Our target was a MarR family transcriptional regulator from Actinomycetes, possibly just one domain of it. Proteins of this family typically bind DNA and switch genes on or off.

Target sequence: MSKVSIAFDVLHALAVKGMAQAGPLAVSSGVSGDELNEELARITEEGLANHMAGRGLWRITPDGRAKHAQLLHEQLTDDTRQRLRPLYEQFLPLNTTFKETCTRWQIRGGAANDHTDTAYDQGLIGELGEIHAAAAGLIGRLAQVAARFGRYADRLADALTRVRGGEVKAFTGVLNESYHDIWMELHKDLLLSLDIDRATEEARQN

The binder was a nanobody, 113 residues long, numbered here sequentially along the chain.

Starting binder: QVQLQESGGGLVQPGGSLRLSCAASGTDVSLGLMGWYRQAPGKERELVASILGRRIIRYAESVEGRFTISRDNVKNTLYLQMNSLKPEDTAMYYCRDELQNSWGQGTQVTVSS

Predicted complex (target, then binder):
Amino acid sequence: MSKVSIAFDVLHALAVKGMAQAGPLAVSSGVSGDELNEELARITEEGLANHMAGRGLWRITPDGRAKHAQLLHEQLTDDTRQRLRPLYEQFLPLNTTFKETCTRWQIRGGAANDHTDTAYDQGLIGELGEIHAAAAGLIGRLAQVAARFGRYADRLADALTRVRGGEVKAFTGVLNESYHDIWMELHKDLLLSLDIDRATEEARQN
Amino acid sequence: QVQLQESGGGLVQPGGSLRLSCAASGTDVSLGLMGWYRQAPGKERELVASILGRRIIRYAESVEGRFTISRDNVKNTLYLQMNSLKPEDTAMYYCRDELQNSWGQGTQVTVSS
Repeated sequence: MSKVSIAFDVLHALAVKGMAQAGPLAVSSGVSGDELNEELARITEEGLANHMAGRGLWRITPDGRAKHAQLLHEQLTDDTRQRLRPLYEQFLPLNTTFKETCTRWQIRGGAANDHTDTAYDQGLIGELGEIHAAAAGLIGRLAQVAARFGRYADRLADALTRVRGGEVKAFTGVLNESYHDIWMELHKDLLLSLDIDRATEEARQN
Repeated sequence: QVQLQESGGGLVQPGGSLRLSCAASGTDVSLGLMGWYRQAPGKERELVASILGRRIIRYAESVEGRFTISRDNVKNTLYLQMNSLKPEDTAMYYCRDELQNSWGQGTQVTVSS
């Protein structure tokens, strides 16, 4: 893997997450071990990230976001953006469906779901499986346009396996590499790649 | 390339029933997020019903309990069974493959005395 590819992949993973530990960054960037540690040290030295050593966290800085935007625009041609846009439009109705399923995982009858009704939860896990099949197909098409999108497929599949294995937090748990965590990263990656303002886009969807 | 062809529309009295069909080629209705939309004169096109897989079925509030979305995977065809029809159901009805962003040409449903 080239040093230029490593530099973009690590900074991109951090830009999508905003703040993360090295482990999650390795999973999302596909860069690990010494290469990841060296790149994290380099972007910290350059002021692109802040390292909160006591917590083991890196947080992207405003300079890091500006550098990331520059690199992302250099990587994406106008042709690539034109090819991504119709796939993003296909993502939107699936995203609506996914959010509704997530809400019912979290809230049942106006109150937090305590996950004691196994039939209720198994129905929602079945829905997630059907959403996943559609998402995997869409991610395959995204990966043909920009290869980095392909990593979301394995990550989503792993999260689904954890959900099916009974790990409640693997569905919508925050900072759990949950299905929802990874899904929101995919959505943010698409918004960044298409240079779409999230606040404006969320208003349009609602 | 995806092609969707609606059929089964027509003129019906209030309280009557119709079954709309959407024959698909170039896509697999069993794997897609499929929907029925309608557009009444002077109104925006609105979602009526959608289906993903076996488990995820949604209806607009105005048609819930009266309309049923289904599919035949062997014929690769999506259906909308429309019962207890009301004049406000009068519209052009469209089939859509959401994940391919493909539309049919529509079939007219008219509910009047």

Every structure and every ranking I will describe was computed; nothing was measured at the bench.

The site lay on target helices, along two stretches: Gln90 to Arg104 and Gln122 to Ala134. It offered apolar residues (Pro93, Leu94, Ile131, Ala134) and a set of acids (Glu100, Glu127, Glu130). In the starting model, binder Leu33 in CDR1 and Glu98 in CDR3 sat against target Pro93. From CDR2, Leu52 lay on Ile131, Ile56 touched Thr97, Glu127 and Ile131, and two arginines formed salt bridges: Arg55 with Glu130, Arg58 with Glu100. Each mutant was compared with the current lead, which at first was this starting design.

## Mutant 1: R54S

The substitution R54S, in CDR2, was predicted to be neutral, so the current lead stayed. Arg54 had met target Glu130 through a backbone hydrogen bond. Ser54 kept that bond and added another to Glu130 from its side chain. The long, charged arginine side chain had shown no contact of its own, which may be why losing it cost so little.

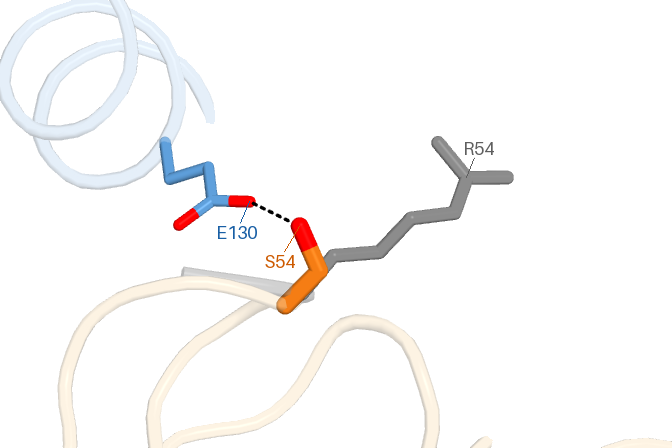
Close-up of R54S, with the old side chain in gray, the new one in orange and target residue Glu130 in blue. Here and below, any dashes link polar atoms that lie close in one sampled model; the text follows the consensus of the predictions, so the two can differ.

## Mutant 2: L99V

In CDR3, L99V was predicted to destabilize the complex strongly, and it was not carried forward. Leu99 had made a backbone hydrogen bond to target Gln90. For Val99 the model offered no placement it could trust, so there were no new contacts to read. Valine is apolar like leucine but smaller, and the loss of size is a possible reason.

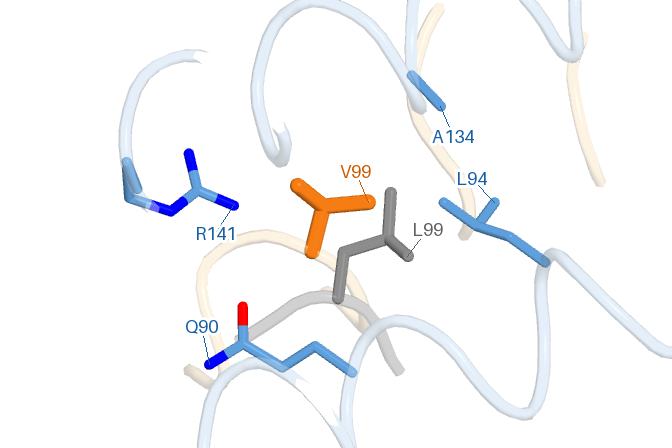
Close-up of L99V beside target residues Gln90, Leu94, Ala134 and Arg141.

## Mutant 3: L99F

The same position received phenylalanine, and L99F came out ahead in the prediction. It became the current lead. The backbone bond from residue 99 to target Gln90 was no longer seen; instead, the Phe99 ring rested on Leu94 and Ala134. A large aromatic side chain probably suits this apolar patch by covering more of it than leucine did.

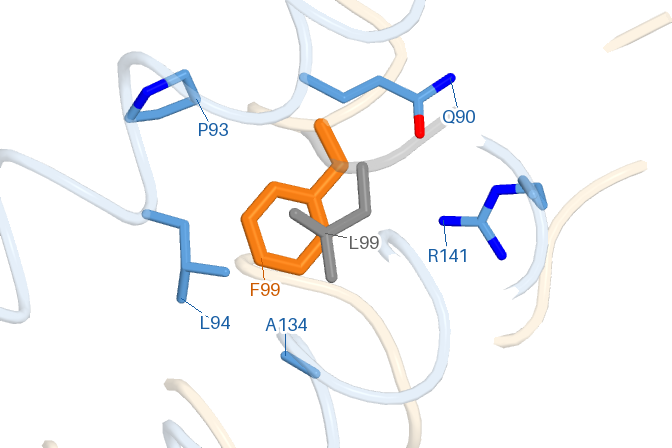
Close-up of L99F beside target residues Gln90, Pro93, Leu94, Ala134 and Arg141.

## Mutant 4: R55K

R55K, in CDR2, ranked level with the current lead, which therefore stayed in place. Arg55 had lain against target Gly126, Glu127 and Glu130, with a backbone hydrogen bond to Glu130. Lys55 kept that bond and the contacts with Gly126 and Glu130, but let go of Glu127. Both side chains are positively charged, which likely explains why this acidic corner accepted either.

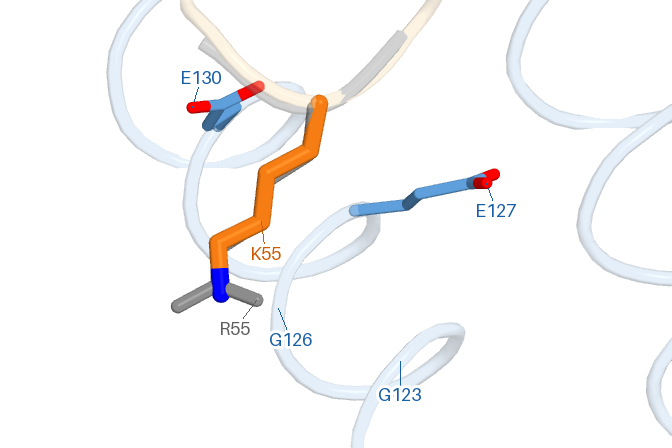
Close-up of R55K beside target residues Gly123, Gly126, Glu127 and Glu130.

## Mutant 5: G53N and R55K

Together, G53N and R55K fell far behind the current lead in silico, and neither was kept. Gly53 had only grazed target Glu130, while Arg55 held the contacts just described. The double mutant had no reliable modelled pose. Since R55K alone had been neutral, suspicion falls on G53N or on the pairing; asparagine may simply be too large where glycine had no side chain at all.

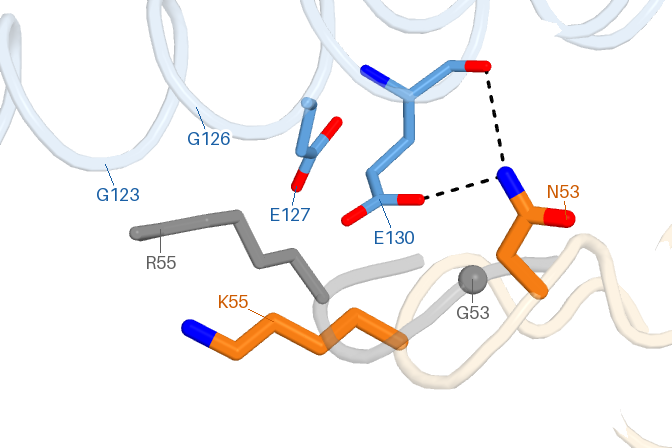
Close-up of R55K and G53N beside target residues Gly123, Gly126, Glu127 and Glu130.

## Mutant 6: I56L

I56L, also in CDR2, was predicted to be deleterious, though not drastically so, and the lead was unchanged. Leu56 touched the same target residues as Ile56: Thr97, Glu127 and Ile131. The difference appeared next door, where binder Arg55 lost its packing on Glu127 and Glu130 and its backbone bond to Glu130. Leucine and isoleucine match in size and polarity, so the disturbed neighbor is the better clue.

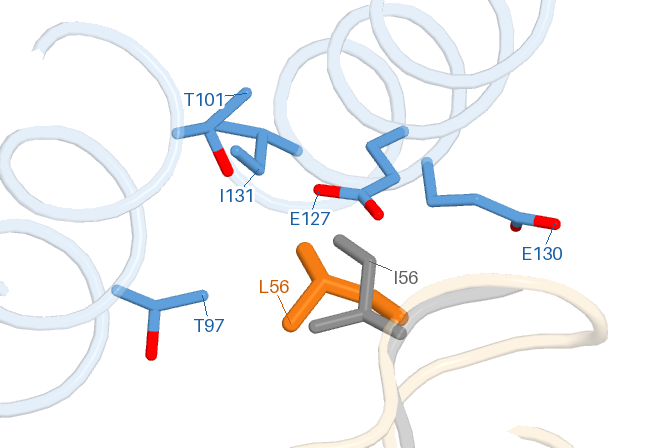
Close-up of I56L beside target residues Thr97, Thr101, Glu127, Glu130 and Ile131.

## Mutant 7: F99N

F99N ranked much lower than the current lead and was dropped. Phe99 had been resting on target Leu94 and Ala134; with Asn99, the model could not settle on a binding pose. Asparagine is polar and smaller, and a plausible reading is that it has little to offer two apolar residues.

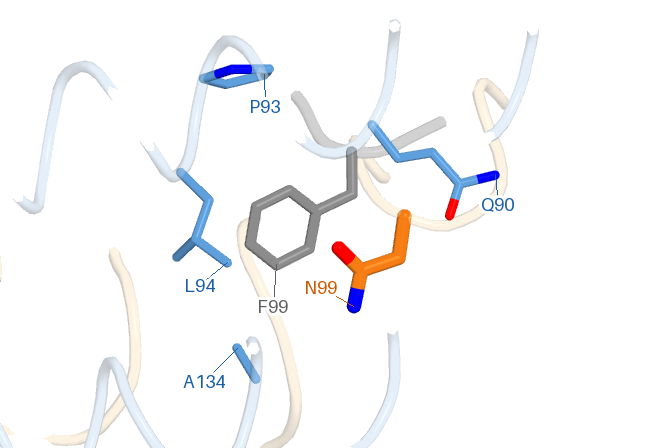
Close-up of F99N beside target residues Gln90, Pro93, Leu94 and Ala134.

## Mutant 8: R54Y

With R54Y, the complex was predicted to be less stable, by a clear but not large margin, so Arg54 remained. The contacts do not say why: Tyr54 kept the same backbone hydrogen bond to target Glu130. Lost positive charge is an unlikely culprit, because serine had removed it here without penalty. The bulky aromatic ring may be what fits poorly.

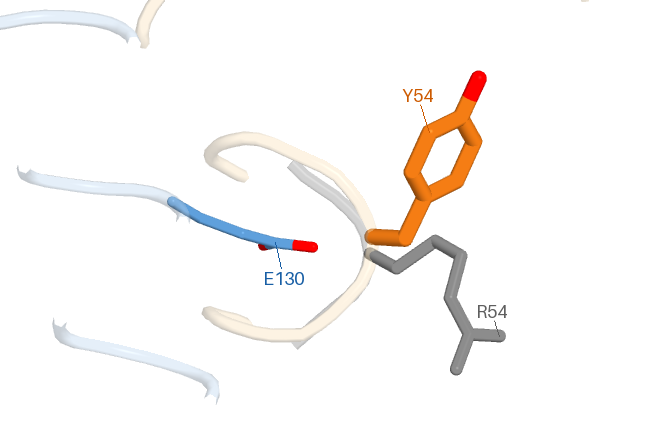
Close-up of R54Y beside target residue Glu130.

## Mutant 9: R54S and R55F

The pair R54S and R55F underperformed badly in silico, and the current lead held. Arg54 had offered its backbone bond to target Glu130, and Arg55 had covered Gly126, Glu127 and Glu130. No dependable pose came back for the pair. R54S had been neutral by itself in the starting design, so R55F is the likelier problem, perhaps because phenylalanine brings no positive charge to the glutamates.

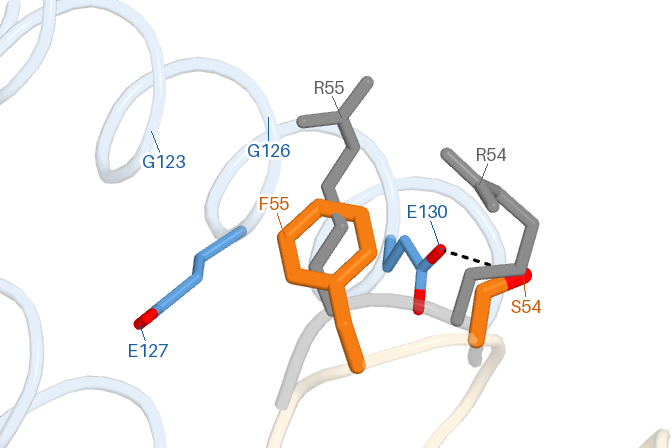
Close-up of R55F and R54S beside target residues Gly123, Gly126, Glu127 and Glu130.

## Mutant 10: L52T and G53D

L52T and G53D, neighbors in CDR2, were together predicted to be severely deleterious, and both were discarded. Leu52 had packed against target Ile131, and Gly53 had come only marginally near Glu130. The mutant's pose was too uncertain to interpret. Threonine is more polar than leucine, and aspartate adds a negative charge near a glutamate; either could have hurt, and this mutant cannot separate them.

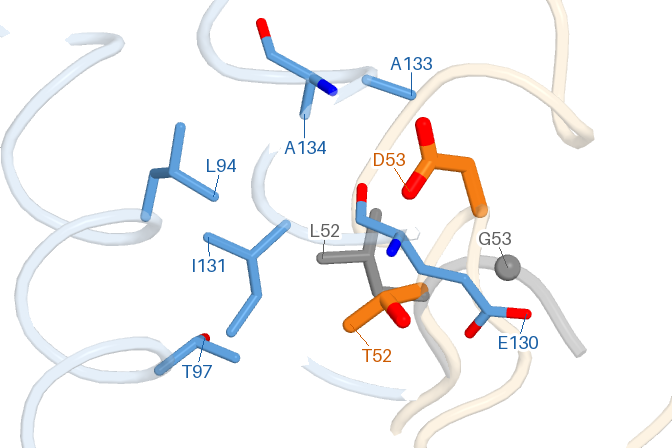
Close-up of L52T and G53D, laid onto the earlier design's pose, beside target residues Leu94, Thr97, Glu130, Ile131, Ala133 and Ala134.

## Mutant 11: I56V

I56V was predicted to stabilize the complex, and the valine was carried into a new current lead. Ile56 had touched target Thr97, Glu127 and Ile131. Val56 kept only Glu127 from that list, but gained a backbone hydrogen bond to Glu130. Valine is apolar like isoleucine and slightly smaller, so the gain may reflect a better fit of the loop rather than more packing.

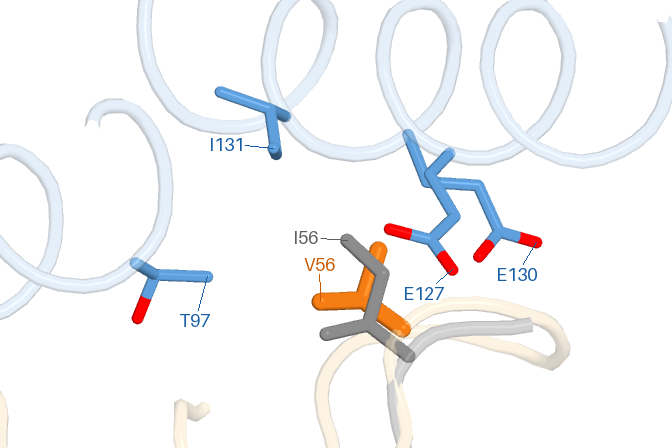
Close-up of I56V beside target residues Thr97, Glu127, Glu130 and Ile131.

## Mutant 12: R55S and F99N

R55S combined with F99N came out far behind in the prediction, leaving the lead untouched. In that lead, Arg55 lay on target Gly126 and Glu130 and bonded to Glu130 through its backbone, while Phe99 covered Gln90, Pro93 and Leu94. No credible pose was found for the double mutant. F99N had already been very costly alone, probably for its polarity, so this result says little about R55S.

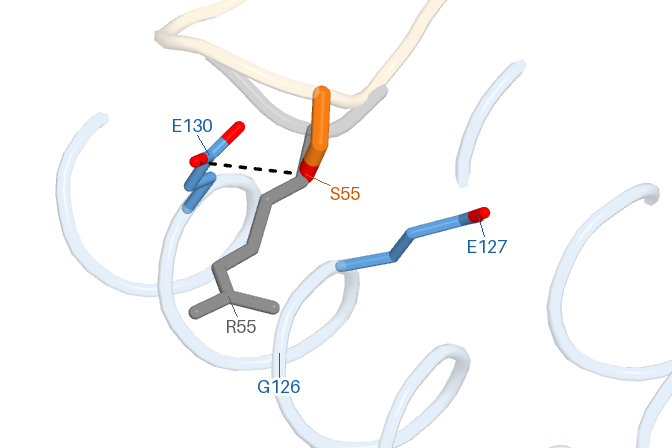
Close-up of R55S beside target residues Gly126, Glu127 and Glu130.

## Mutant 13: R55S

Tested singly, R55S was still predicted to destabilize the complex by a wide margin, and Arg55 stayed. Yet Ser55 kept the backbone hydrogen bond to target Glu130 and added one from its side chain, and binder Val56 now packed on Glu130 too. What disappeared was the arginine's packing on Gly126 and its positive charge. Among these acids, the charge and length were probably worth more than an extra hydrogen bond.

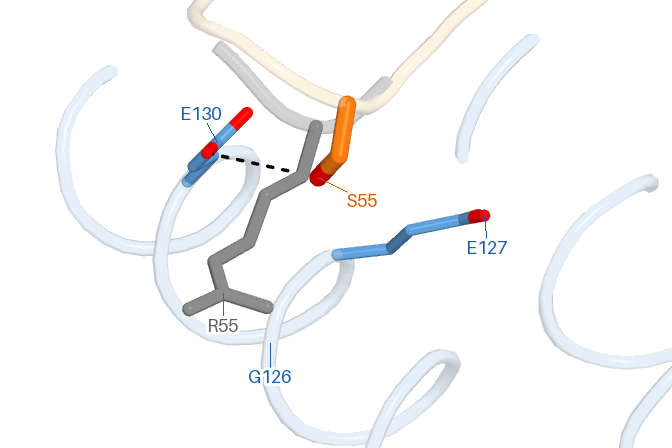
Close-up of R55S beside target residues Gly126, Glu127 and Glu130.

## Mutant 14: G53R

G53R ranked far below the current lead, so the glycine was retained. Gly53 had hardly met target Glu130, and Arg53 gave no pose worth reading. A positive charge near a glutamate might have been expected to help, so charge is a poor explanation. Size is a better one: this spot seems to have little room for a side chain.

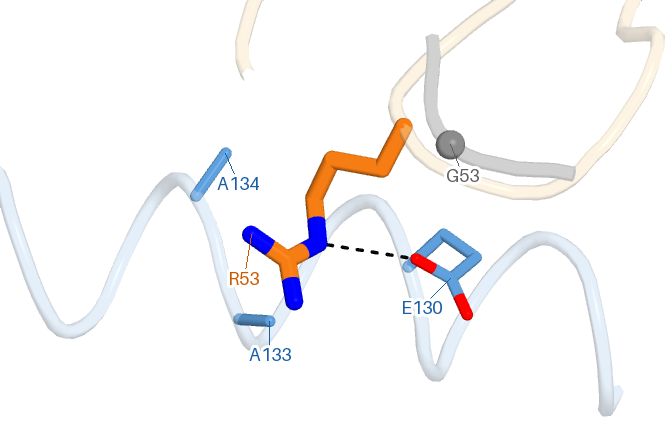
Close-up of G53R beside target residues Glu130, Ala133 and Ala134.

## Mutant 15: V56R and E98I

V56R in CDR2 and E98I in CDR3 were jointly predicted to be strongly deleterious, and the lead kept both original residues. Val56 had packed on target Glu127 and bonded to Glu130 through its backbone; Glu98 had lain on Pro93. The model had no confidence in where the mutant sat. The large, charged arginine in place of a small apolar residue is one suspect, but the two effects cannot be untangled.

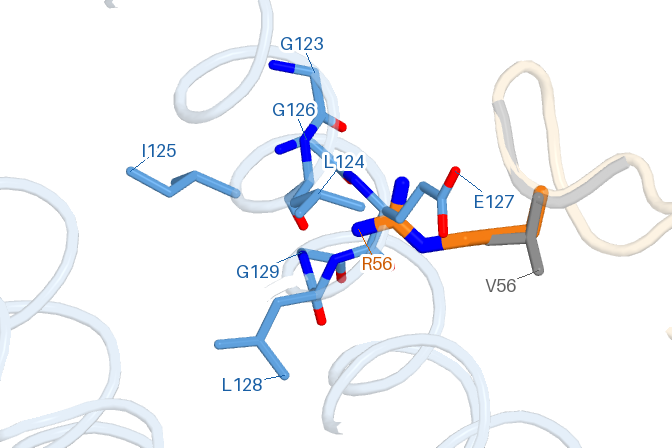
Close-up of V56R, laid onto the earlier design's pose, beside target residues Gly123 to Gly129.

## Mutant 16: R55D

R55D was predicted to be highly destabilizing, and it went no further. Arg55 had rested on target Gly126 and Glu130, with its backbone bond to Glu130; Asp55 left no usable pose. The likely reason is charge, since aspartate puts a negative side chain close to Glu127 and Glu130, which are negative themselves.

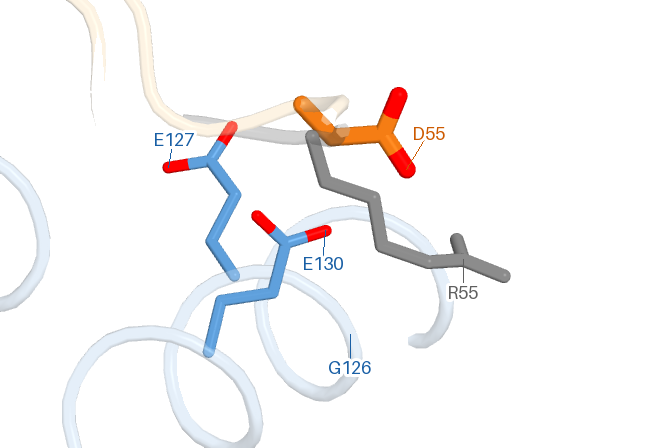
Close-up of R55D beside target residues Gly126, Glu127 and Glu130.

## Mutant 17: V56S

V56S underperformed the current lead by a large margin in silico, so Val56 stayed. On paper, Ser56 looked well connected: it kept the backbone bond to target Glu130, and its side chain bonded to Glu130 and to the backbone of Glu127. However, binder Phe99 lost its packing on Leu94. Serine is polar, and its hydrogen bonds apparently did not make up for the apolar valine.

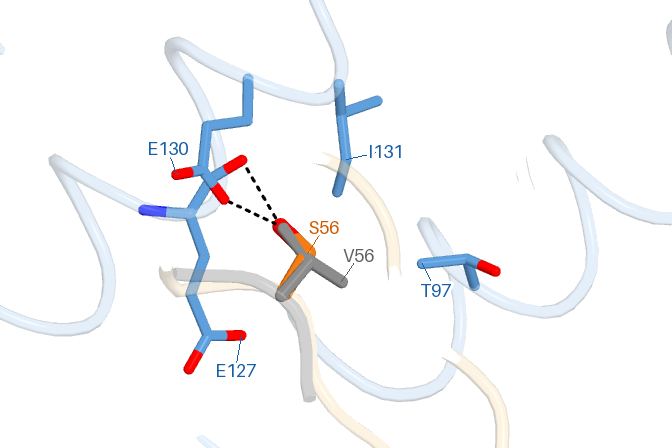
Close-up of V56S beside target residues Thr97, Glu127, Glu130 and Ile131.

## Mutant 18: R54S and E98M

R54S and E98M together outperformed the current lead in silico, and both were carried forward. Ser54 kept the backbone hydrogen bond to target Glu130 and added one from its side chain. Met98 packed on Pro93, just as Glu98 had. An apolar methionine may suit a proline better than a charged glutamate does. R54S had been neutral in the starting design, which points toward E98M, but E98M was never tested alone.

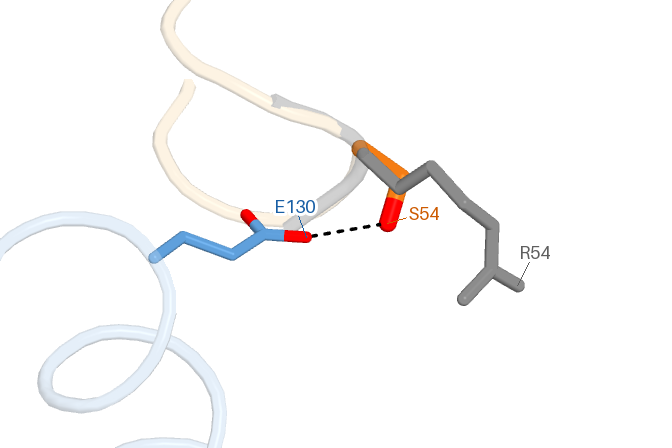
Close-up of R54S beside target residue Glu130.

## Closing remarks

That mutant was the overall best. It carried four substitutions, R54S, I56V, E98M and L99F, and was predicted to be far better than the starting design, with a confidently modelled interface.

Final binder: QVQLQESGGGLVQPGGSLRLSCAASGTDVSLGLMGWYRQAPGKERELVASILGSRVIRYAESVEGRFTISRDNVKNTLYLQMNSLKPEDTAMYYCRDMFQNSWGQGTQVTVSS

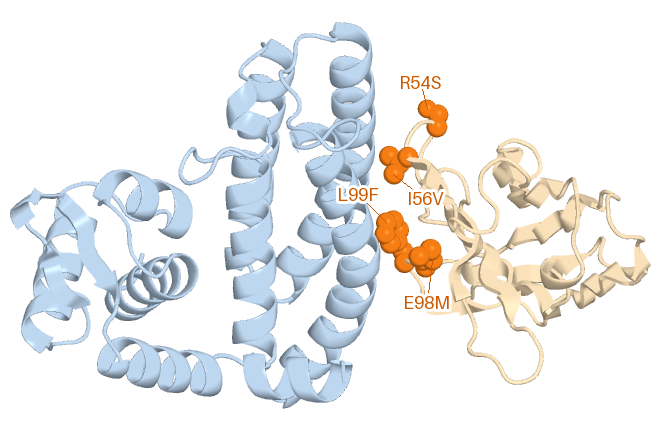
The whole final complex, with the target in pale blue, the binder in pale orange and the side chains that differ from the start as orange spheres.

So what did this target want from a binder, as far as the predictions go? They favored a large apolar residue at position 99, facing target Gln90, Leu94 and Ala134: phenylalanine beat leucine, while valine and asparagine fell far behind. Beside it, position 98 met Pro93, and methionine looked promising there, with the doubt that it arrived alongside R54S.

Position 55 called for a positive charge near Glu127 and Glu130. Arginine and lysine ranked alike; serine and aspartate were very costly, as was phenylalanine in its pair. Position 56 favored a small, branched apolar residue, with valine ahead of isoleucine, isoleucine ahead of leucine, and serine far behind. Position 54 worked mainly through its backbone, tolerating arginine or serine but not tyrosine.

Glycine looked best left alone at 53: arginine failed there by itself, and asparagine and aspartate failed in pairs. Leu52, on Ile131 and Ala134, was changed only in a pair, so its importance is likely but unproven. Leu33, on Pro93, and Arg58, with salt bridges to Glu100 and Glu127 in the final model, were never varied; their contacts alone argue for keeping them.

The predictions advise against negative charge near the glutamates, polar residues on the apolar patches, and counting hydrogen bonds as a measure of success. Two serines gained such bonds, at 55 and 56, and still ranked far lower.